A nanobody against a bacterial Rieske domain protein

The target is a bacterial Rieske domain-containing protein, possibly a single domain of it, and the binder is a nanobody.

Target sequence: MIERSEALRSKPVGKAAGESTVRIDLGTPSEVRARLPFCINFAGNTWRLCAVDDELVVHDAVCPHALGPLVDEPTEAEQPGQVECPWHGFRFDVRTGRSSDGRRLRLRTPPRLVEDTASGTLTLVMR

Starting nanobody: QVQLVESGGGLVQPGRSLRLSCAASGYSIRYFTPAWYRQAPGKQRELVASIRANGRTYYADSVKGRFTISRDNGKNTVYLQMNSLKPEDTAVYYCNVNPGSYWGQGTQVTVSS

Predicted complex (target, then binder):
Amino acid sequence: MIERSEALRSKPVGKAAGESTVRIDLGTPSEVRARLPFCINFAGNTWRLCAVDDELVVHDAVCPHALGPLVDEPTEAEQPGQVECPWHGFRFDVRTGRSSDGRRLRLRTPPRLVEDTASGTLTLVMR
Amino acid sequence: QVQLVESGGGLVQPGRSLRLSCAASGYSIRYFTPAWYRQAPGKQRELVASIRANGRTYYADSVKGRFTISRDNGKNTVYLQMNSLKPEDTAVYYCNVNPGSYWGQGTQVTVSS
């Protein structure tokens, strides 16, 4: 059951009031790729964009343990697509958001990265 | 709340140098990848240079070897040293830290005899 909107009072209840979907245009794919990896503040949180095997990936830039920065790849990673918090050494897989170091933490679900076919730009979208 | 202030532009002869600065306030640039863009009249904005948190840089082919981006996290400032300027470098230069949202006002660079 989804909550309702207050916009239509006669039977009002539905989607979140005020802001149901937010988006930010990042620019063309080539501009985005030339700047990777980077952090971005969006929708009240800090996210990180990177490329793993040429695939664009978005993940939470904030470690769930103590809120440290997830902006560095581990120096001796066994697989690509990992980030490590420098405060306590927690490691995460950037694609799944799951711990990759035997611990049991999980990153928040990131915004979606979509390509706007009309403009040819990449956009982050969050509900 | 968040503010970017570009400075350092001007009118110079070909072959001369300029140094652009971008001072950020309202949040720390430390974990971001600041970038310089430029836009000439009638043209699309283009990425000129960027500098990652770890110091690694990117340059557009048209400026490689002539431009140098740097950062000073303690001053929350990004720089663009532009050497061997050419008329085709004429543009408004913009600093950007948070992609898609925070832009400075721009600083005009004009290279002309």
């Amino acid at each position: 059951m989804i909550e309702r909107s207050e916009a239509l009072r006669s039977k009002p209840v539905g989607k979140a009031a005020g802001e149901s979907t937010v988006r930010i245009d990042l620019g063309t794919p080539s501009e985005v790729r030339a700047r990777l990896p980077f952090c971005i503040n969006f929708a009240g949180n800090t996210w990180r964009l990177c490329a793993v095997d040429d695939e664009l990936v978005v993940h939470d830039a904030v470690c769930p343990h103590a809120l440290g920065p997830l902006v560095d790849e581990p120096t001796e990673a066994e697989q690509p697509g990992q980030v490590e918090c420098p405060w306590h050494g927690f490691r995460f897989d950037v694609r799944t958001g799951r711990s990759s170091d035997g611990r049991r933490l999980r990153l928040r679900t990131p915004p979606r990265l979509v390509e706007d076919t009309a403009s040819g730009t990449l956009t982050l979208v969050m509900r | 709340q968040v503010q970017l202030v570009e400075s350092g532009g001007g009118l110079v002869q070909p072959g001369r140098s300029l140094r652009l600065s971008c001072a950020a306030s309202g949040y720390s640039i430390r974990y971001f990848t600041p970038a310089w863009y430029r836009q000439a009249p009638g043209k699309q904005r283009e990425l000129v240079a960027s500098i990652r948190a770890n110091g690694r840089t990117y340059y557009a082919d048209s400026v490689k070897g002539r431009f140098t981006i740097s950062r000073d996290n303690g001053k929350n400032t990004v720089y663009l040293q532009m050497n061997s300027l050419k008329p085709e470098d004429t543009a408004v230069y913009y600093c950007n830290v948070n992609p898609g949202s925070y832009w400075g006002q721009g600083t005009q660079v004009t290279v002309s005899s």

The site runs from a helix bearing the target's Glu31, Ala34 and Arg35, through a turn at Leu36 and Pro37, into a strand from Phe38 to Asn41. Pro69 and Val71 lie in a nearby loop. Residues are numbered sequentially along each chain, without an antibody scheme. All structures and binding effects here are a prediction model's estimates, presumably sensible but never measured.

The first candidate combines Tyr27→Asp in CDR1 with Arg52→Lys in CDR2, and it scores below the starting design. Arg52 lies against the target's Pro37 and hydrogen-bonds to the backbone of its Leu36. Lysine keeps the proline contact but loses the bond, while Asp27 gives up a faint touch on target Asn41, and the nanobody resettles. The lost bond may be the cost, though either mutation could contribute.

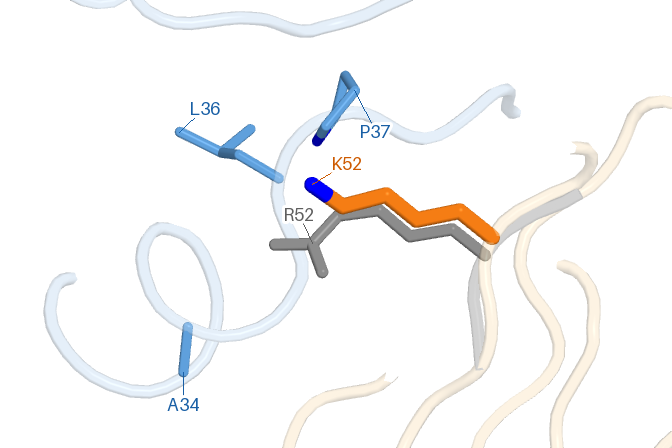
Arg52→Lys beside target Ala34, Leu36 and Pro37, with the old side chain gray, the new one orange and target residues blue. Throughout, dashed lines are the polar contacts of just the one model drawn; only those that persist from model to model count as bonds in the text.

Pro99→Leu, in CDR3, is predicted to bind far worse. The proline nestles against the target's Arg35, Phe38 and Ile40, and with leucine the nanobody cannot be placed reliably. Both residues are hydrophobic, so the compact ring, or its restraint on the loop backbone, is probably what matters.

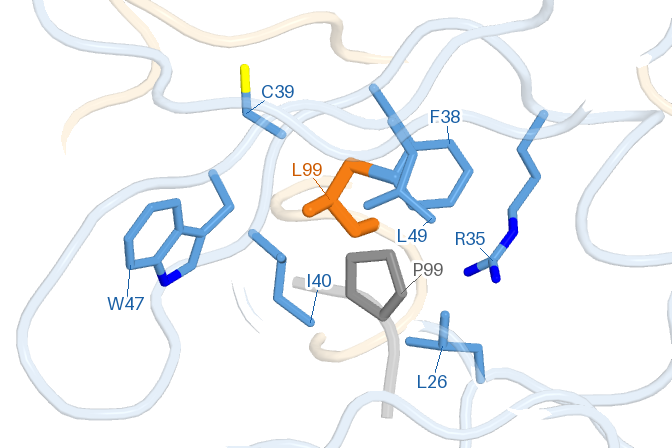
Pro99→Leu near target Arg35, Phe38 and Ile40.

With Asn98→Tyr, also in CDR3, computed binding is essentially unchanged, and the starting design stays. Like asparagine, tyrosine rests on the target's Ile40 and Asn41 and hydrogen-bonds to the Asn41 backbone. Nearby, the binder's Pro99 trades target Ile40 for Leu26, and its Thr33 loses packing with target Arg35. There seems to be room for a ring here, but no net reward.

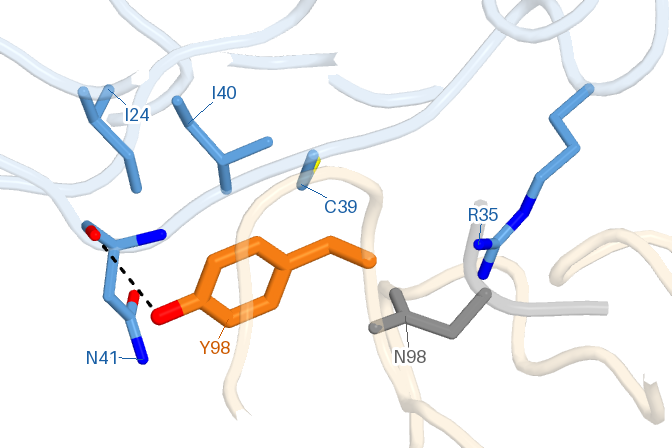
Asn98→Tyr beside target Ile40 and Asn41.

Thr33→Met, in CDR1, scores far below the starting design. Thr33 sits against the target's Arg35 and Phe38, bonds to Arg35 through the backbone, and makes another hydrogen bond to the backbone of target Pro37. The methionine variant yields no trustworthy complex. A longer side chain without a hydroxyl presumably suits this close, polar fit poorly.

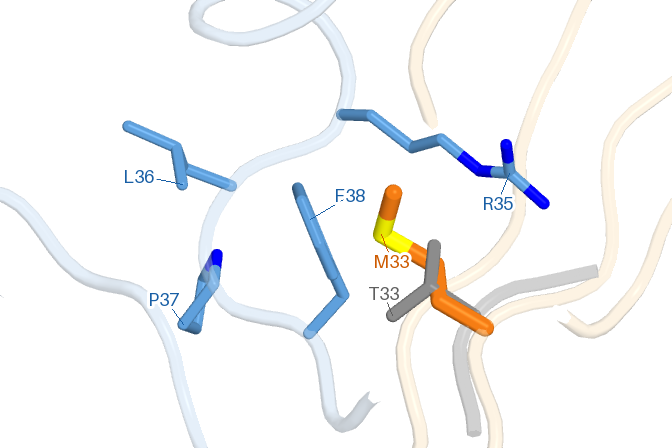
Thr33→Met, overlaid on the earlier design's pose, with target Arg35, Pro37 and Phe38.

Pairing Thr33→Trp with Pro99→Trp sends computed binding sharply down. Both original residues lean on the target's Arg35 and Phe38, and with tryptophans in their place the binding mode becomes uncertain. Crowding is a likely reason, although the pair cannot show how much each ring costs.

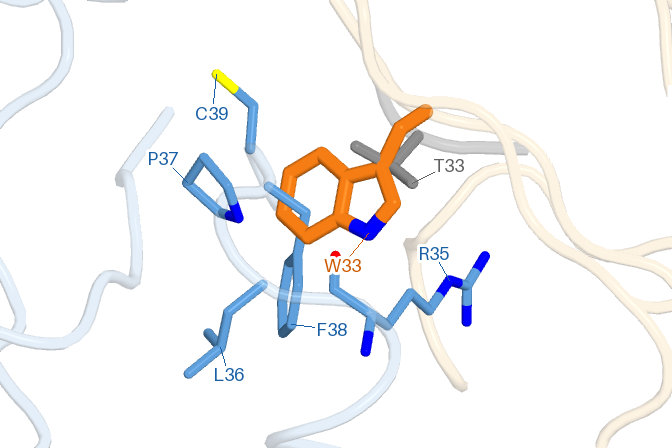
Thr33→Trp, superposed on the earlier design's pose, with target Arg35, Pro37 and Phe38.

Arg52→Gln is predicted to bind better and is carried forward as the best design so far. Glutamine keeps both the hydrogen bond to the target's Leu36 backbone and the contact with its Pro37, as the nanobody adjusts its position. The contacts alone don't explain the gain. A neutral amide may satisfy the backbone without bringing positive charge near target Arg35, which would also fit the lysine result.

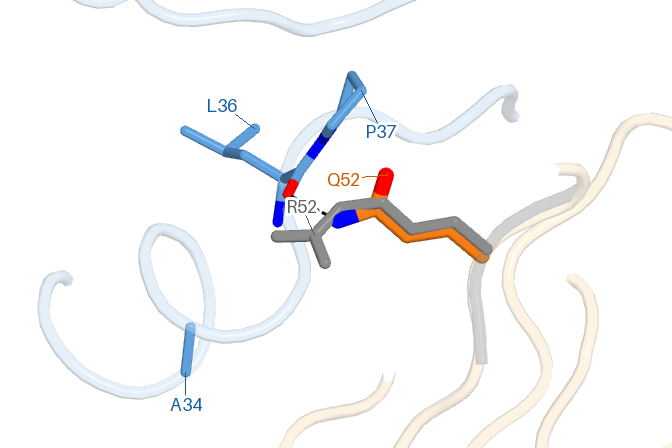
Arg52→Gln beside target Ala34, Leu36 and Pro37.

The next candidate, Thr33→Arg, scores far below the best design so far. Threonine's close fit to the target's Arg35, Pro37 and Phe38 gives way to a complex that cannot be modelled with confidence. Arginine can donate hydrogen bonds, but like methionine it is long, so size looks like the shared problem. Its charge may add repulsion from target Arg35.

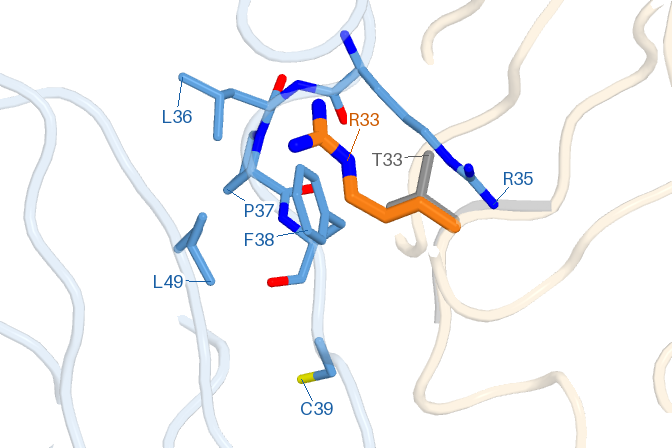
Thr33→Arg, laid over the earlier design's pose, with target Arg35, Pro37 and Phe38.

Tyr27→Ala together with Pro99→Leu is predicted to bind much worse. Tyr27 has no persistent contact in the best design so far, whereas Pro99 meets the target's Arg35, Phe38 and Ile40. Again no dependable placement emerges. Leucine did this by itself earlier, so we learn little about the alanine.

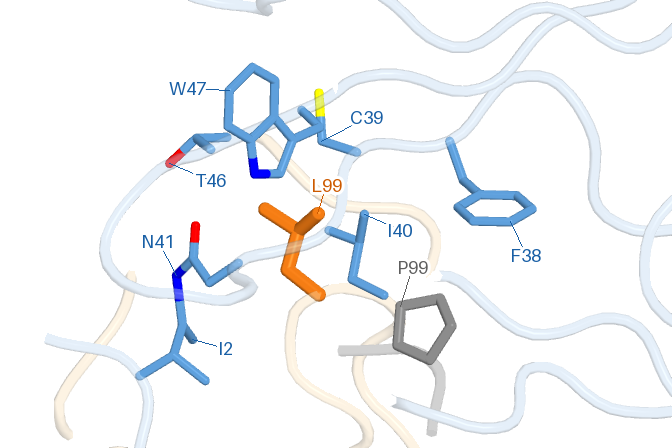
Pro99→Leu, overlaid on the earlier design's pose, with target Phe38, Ile40 and Asn41.

Computed binding falls steeply with Gly26→Glu in CDR1 and Val97→Phe in CDR3. Position 26 stays clear of the target either way. Val97 makes a backbone hydrogen bond to target Arg35, which Phe97 loses while reaching target Leu8. The nanobody moves, its Asn98 lets go of target Asn41, and its Pro99 leaves target Ile40. The ring may pull CDR3 off the strand, though replacing a flexible glycine could also matter.

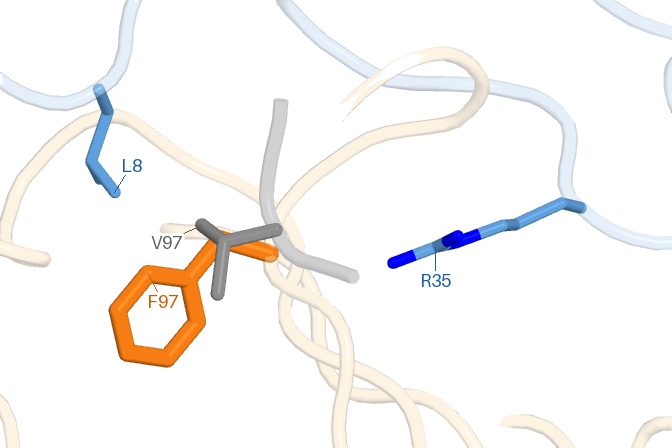
Val97→Phe with target Leu8 and Arg35.

Asn96→Asp, in CDR3, scores below the best design so far. Asn96 hydrogen-bonds to target Arg35 through both backbone and side chain. Aspartate keeps the backbone bond and forms a salt bridge, which looks attractive. But the nanobody shifts, bringing its Trp103 onto target Leu8, and its Val97 loses the backbone bond to Arg35. The charge pair apparently does not repay disturbing that network.

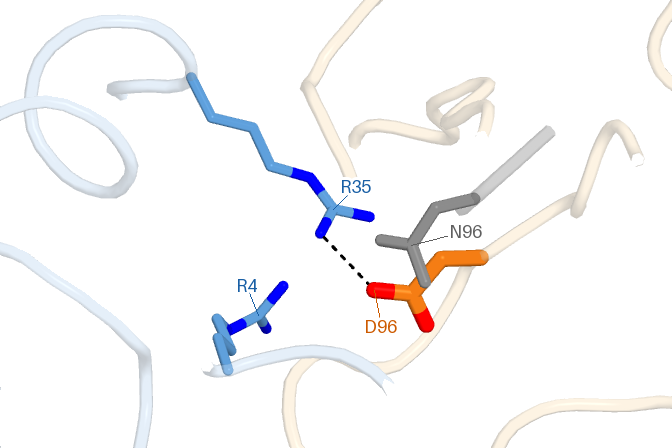
Asn96→Asp with target Arg4 and Arg35.

A candidate carrying Tyr31→Phe in CDR1 and Asn98→Ser is predicted to bind far worse. Tyr31 covers the target's Pro69 and Val71, while phenylalanine retains only Pro69. Ser98 merely grazes the site and lacks the bond to the target's Asn41 backbone. The nanobody also tilts or slides, parting its Tyr58 from target Ala34 and its Pro99 from target Ile40. Since asparagine and tyrosine both serve at 98, serine may be too short, but the missing hydroxyl at 31 could share the blame.

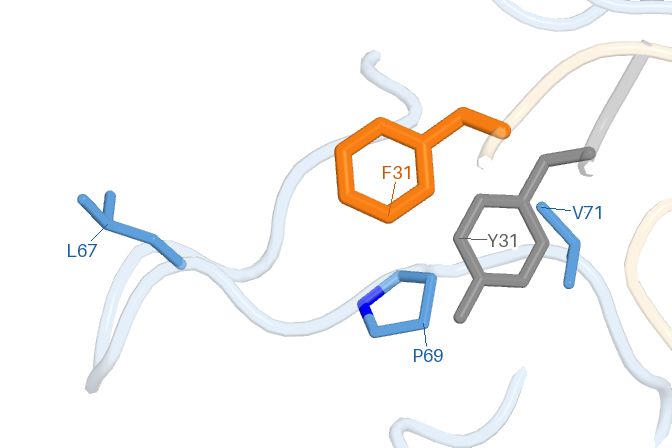
Tyr31→Phe near target Leu67, Pro69 and Val71.

Ser101→Arg with Tyr102→Lys, at the end of CDR3, drives computed binding far down. Ser101 only brushes target Ile24 and Tyr102 makes no lasting contact, yet the variant has no well-defined placement. The old contacts offer no explanation. Added positive charge near the target's arginines, or an altered loop shape, might be responsible.

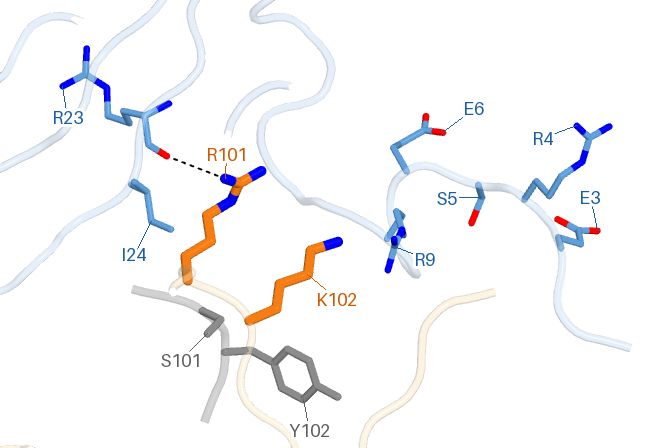
Ser101→Arg and Tyr102→Lys near target Arg4, Glu6, Arg9 and Ile24.

Gly26→Arg plus Ser50→Asn, in CDR2, scores well below the best design so far, a large drop. Position 26 again stays off the target. Ser50 lightly touches the target's Ala34 and Arg35, whereas asparagine bonds to the Ala34 backbone and presses on Arg35. Meanwhile the binder's Ala35 loses its contact with that arginine. Asparagine may intrude on a snug arrangement, or the loss of glycine may hurt, as it could have in the glutamate variant.

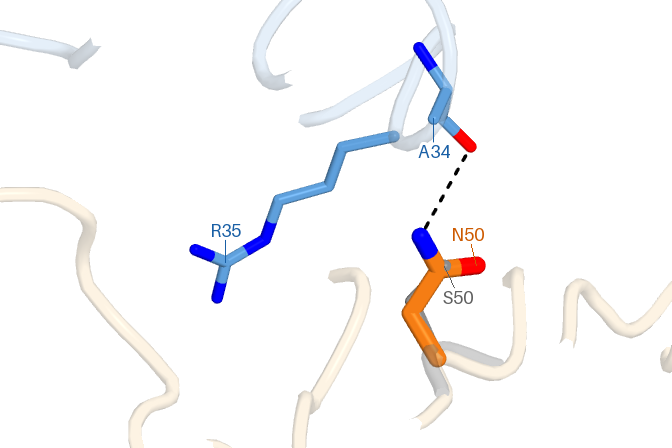
Ser50→Asn beside target Ala34 and Arg35.

With Arg30→Lys in CDR1 and Tyr58→Trp in CDR2, computed binding goes up, and both mutations are kept. Neither residue at 30 holds a regular contact at this stage. Tryptophan lies on target Ala34 just as tyrosine does, and its broader ring may cover that small hydrophobic spot on the helix more fully. The two effects are not separated, however.

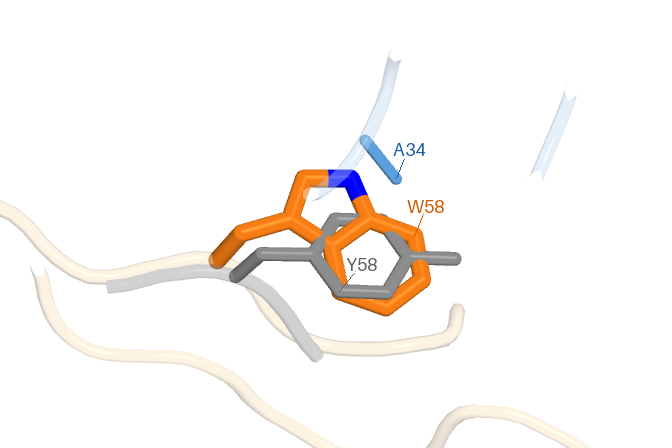
Tyr58→Trp against target Ala34.

Pro34→Leu in CDR1, combined with Asn96→Asp, is predicted to bind far worse than the best design so far. The binder's Pro34 only skims target Arg35, but it adjoins Thr33 and may hold that residue in position. Asn96 bonds to the same arginine. The variant cannot be docked convincingly. Aspartate alone cost less, in an earlier background, which suggests that losing the proline adds damage.

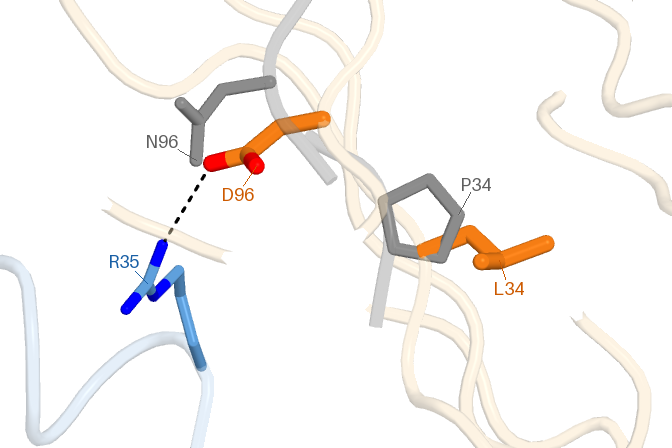
Asn96→Asp and Pro34→Leu around target Arg35.

Tyr27→Thr with Arg56→Gly, in CDR2, scores above the best design so far, and both are carried forward. Tyr27 just reaches target Asn41, and threonine makes similarly light contact with target Arg9 and Asn41. Position 56 stays away from the target before and after. These contacts don't account for the improvement, which may reflect loop shape or reduced positive charge.

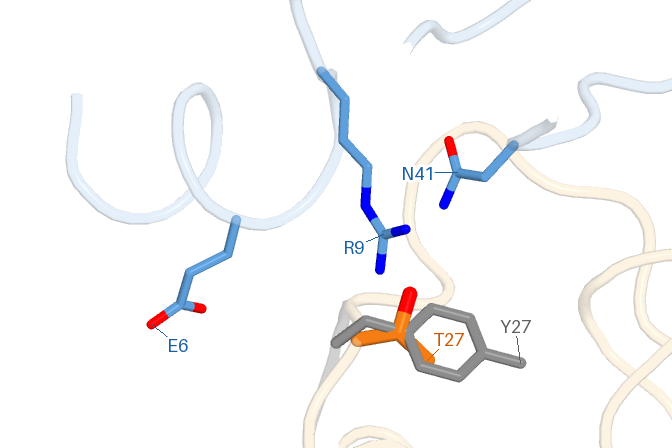
Tyr27→Thr near target Glu6, Arg9 and Asn41.

This candidate is the best overall, carrying Tyr27→Thr, Arg30→Lys, Arg52→Gln, Arg56→Gly and Tyr58→Trp. It is predicted to bind far better than the start, with a confidently modelled interface.

Final nanobody: QVQLVESGGGLVQPGRSLRLSCAASGTSIKYFTPAWYRQAPGKQRELVASIQANGGTWYADSVKGRFTISRDNGKNTVYLQMNSLKPEDTAVYYCNVNPGSYWGQGTQVTVSS

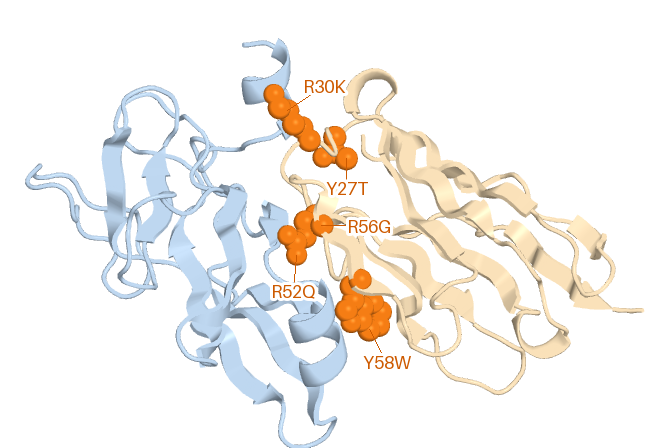
The whole final complex, with the target pale blue, the binder pale orange and side chains that differ from the start as orange spheres.

In this complex CDR1 also engages the target's N-terminal region. The binder's Lys30 forms a salt bridge with target Glu3, its Ser28 rests on target Ala7, and its Tyr31 extends to target Ala7 and Leu8. Framework Tyr37 now hydrogen-bonds to target Arg35. None of these additions can be traced to a single mutation.

The predictions favor a binder that encloses the target's Arg35 with compact, neutral residues: a short hydroxyl side chain at Thr33, an amide at Asn96, the backbone of Val97 and the ring of Pro99. Along the target's strand they favor aromatic Phe32 and a residue at 98 that can reach the Asn41 backbone, either asparagine or tyrosine. A neutral hydrogen-bond donor, Gln52, suits the target's Leu36–Pro37 turn, and the best design puts aromatic rings, Trp58 and Tyr31, over the target's Ala34 and its Pro69–Val71 loop.

They argue against long side chains at binder position 33, leucine in place of Pro99 and aspartate at 96. Paired mutations add less certain warnings against replacing Gly26 or Pro34, enlarging Ser50 or Val97, trimming Tyr31 or Asn98, and putting positive charges at 101 and 102. The predicted gains all come from changes around the edge that leave the residues enclosing target Arg35 in place.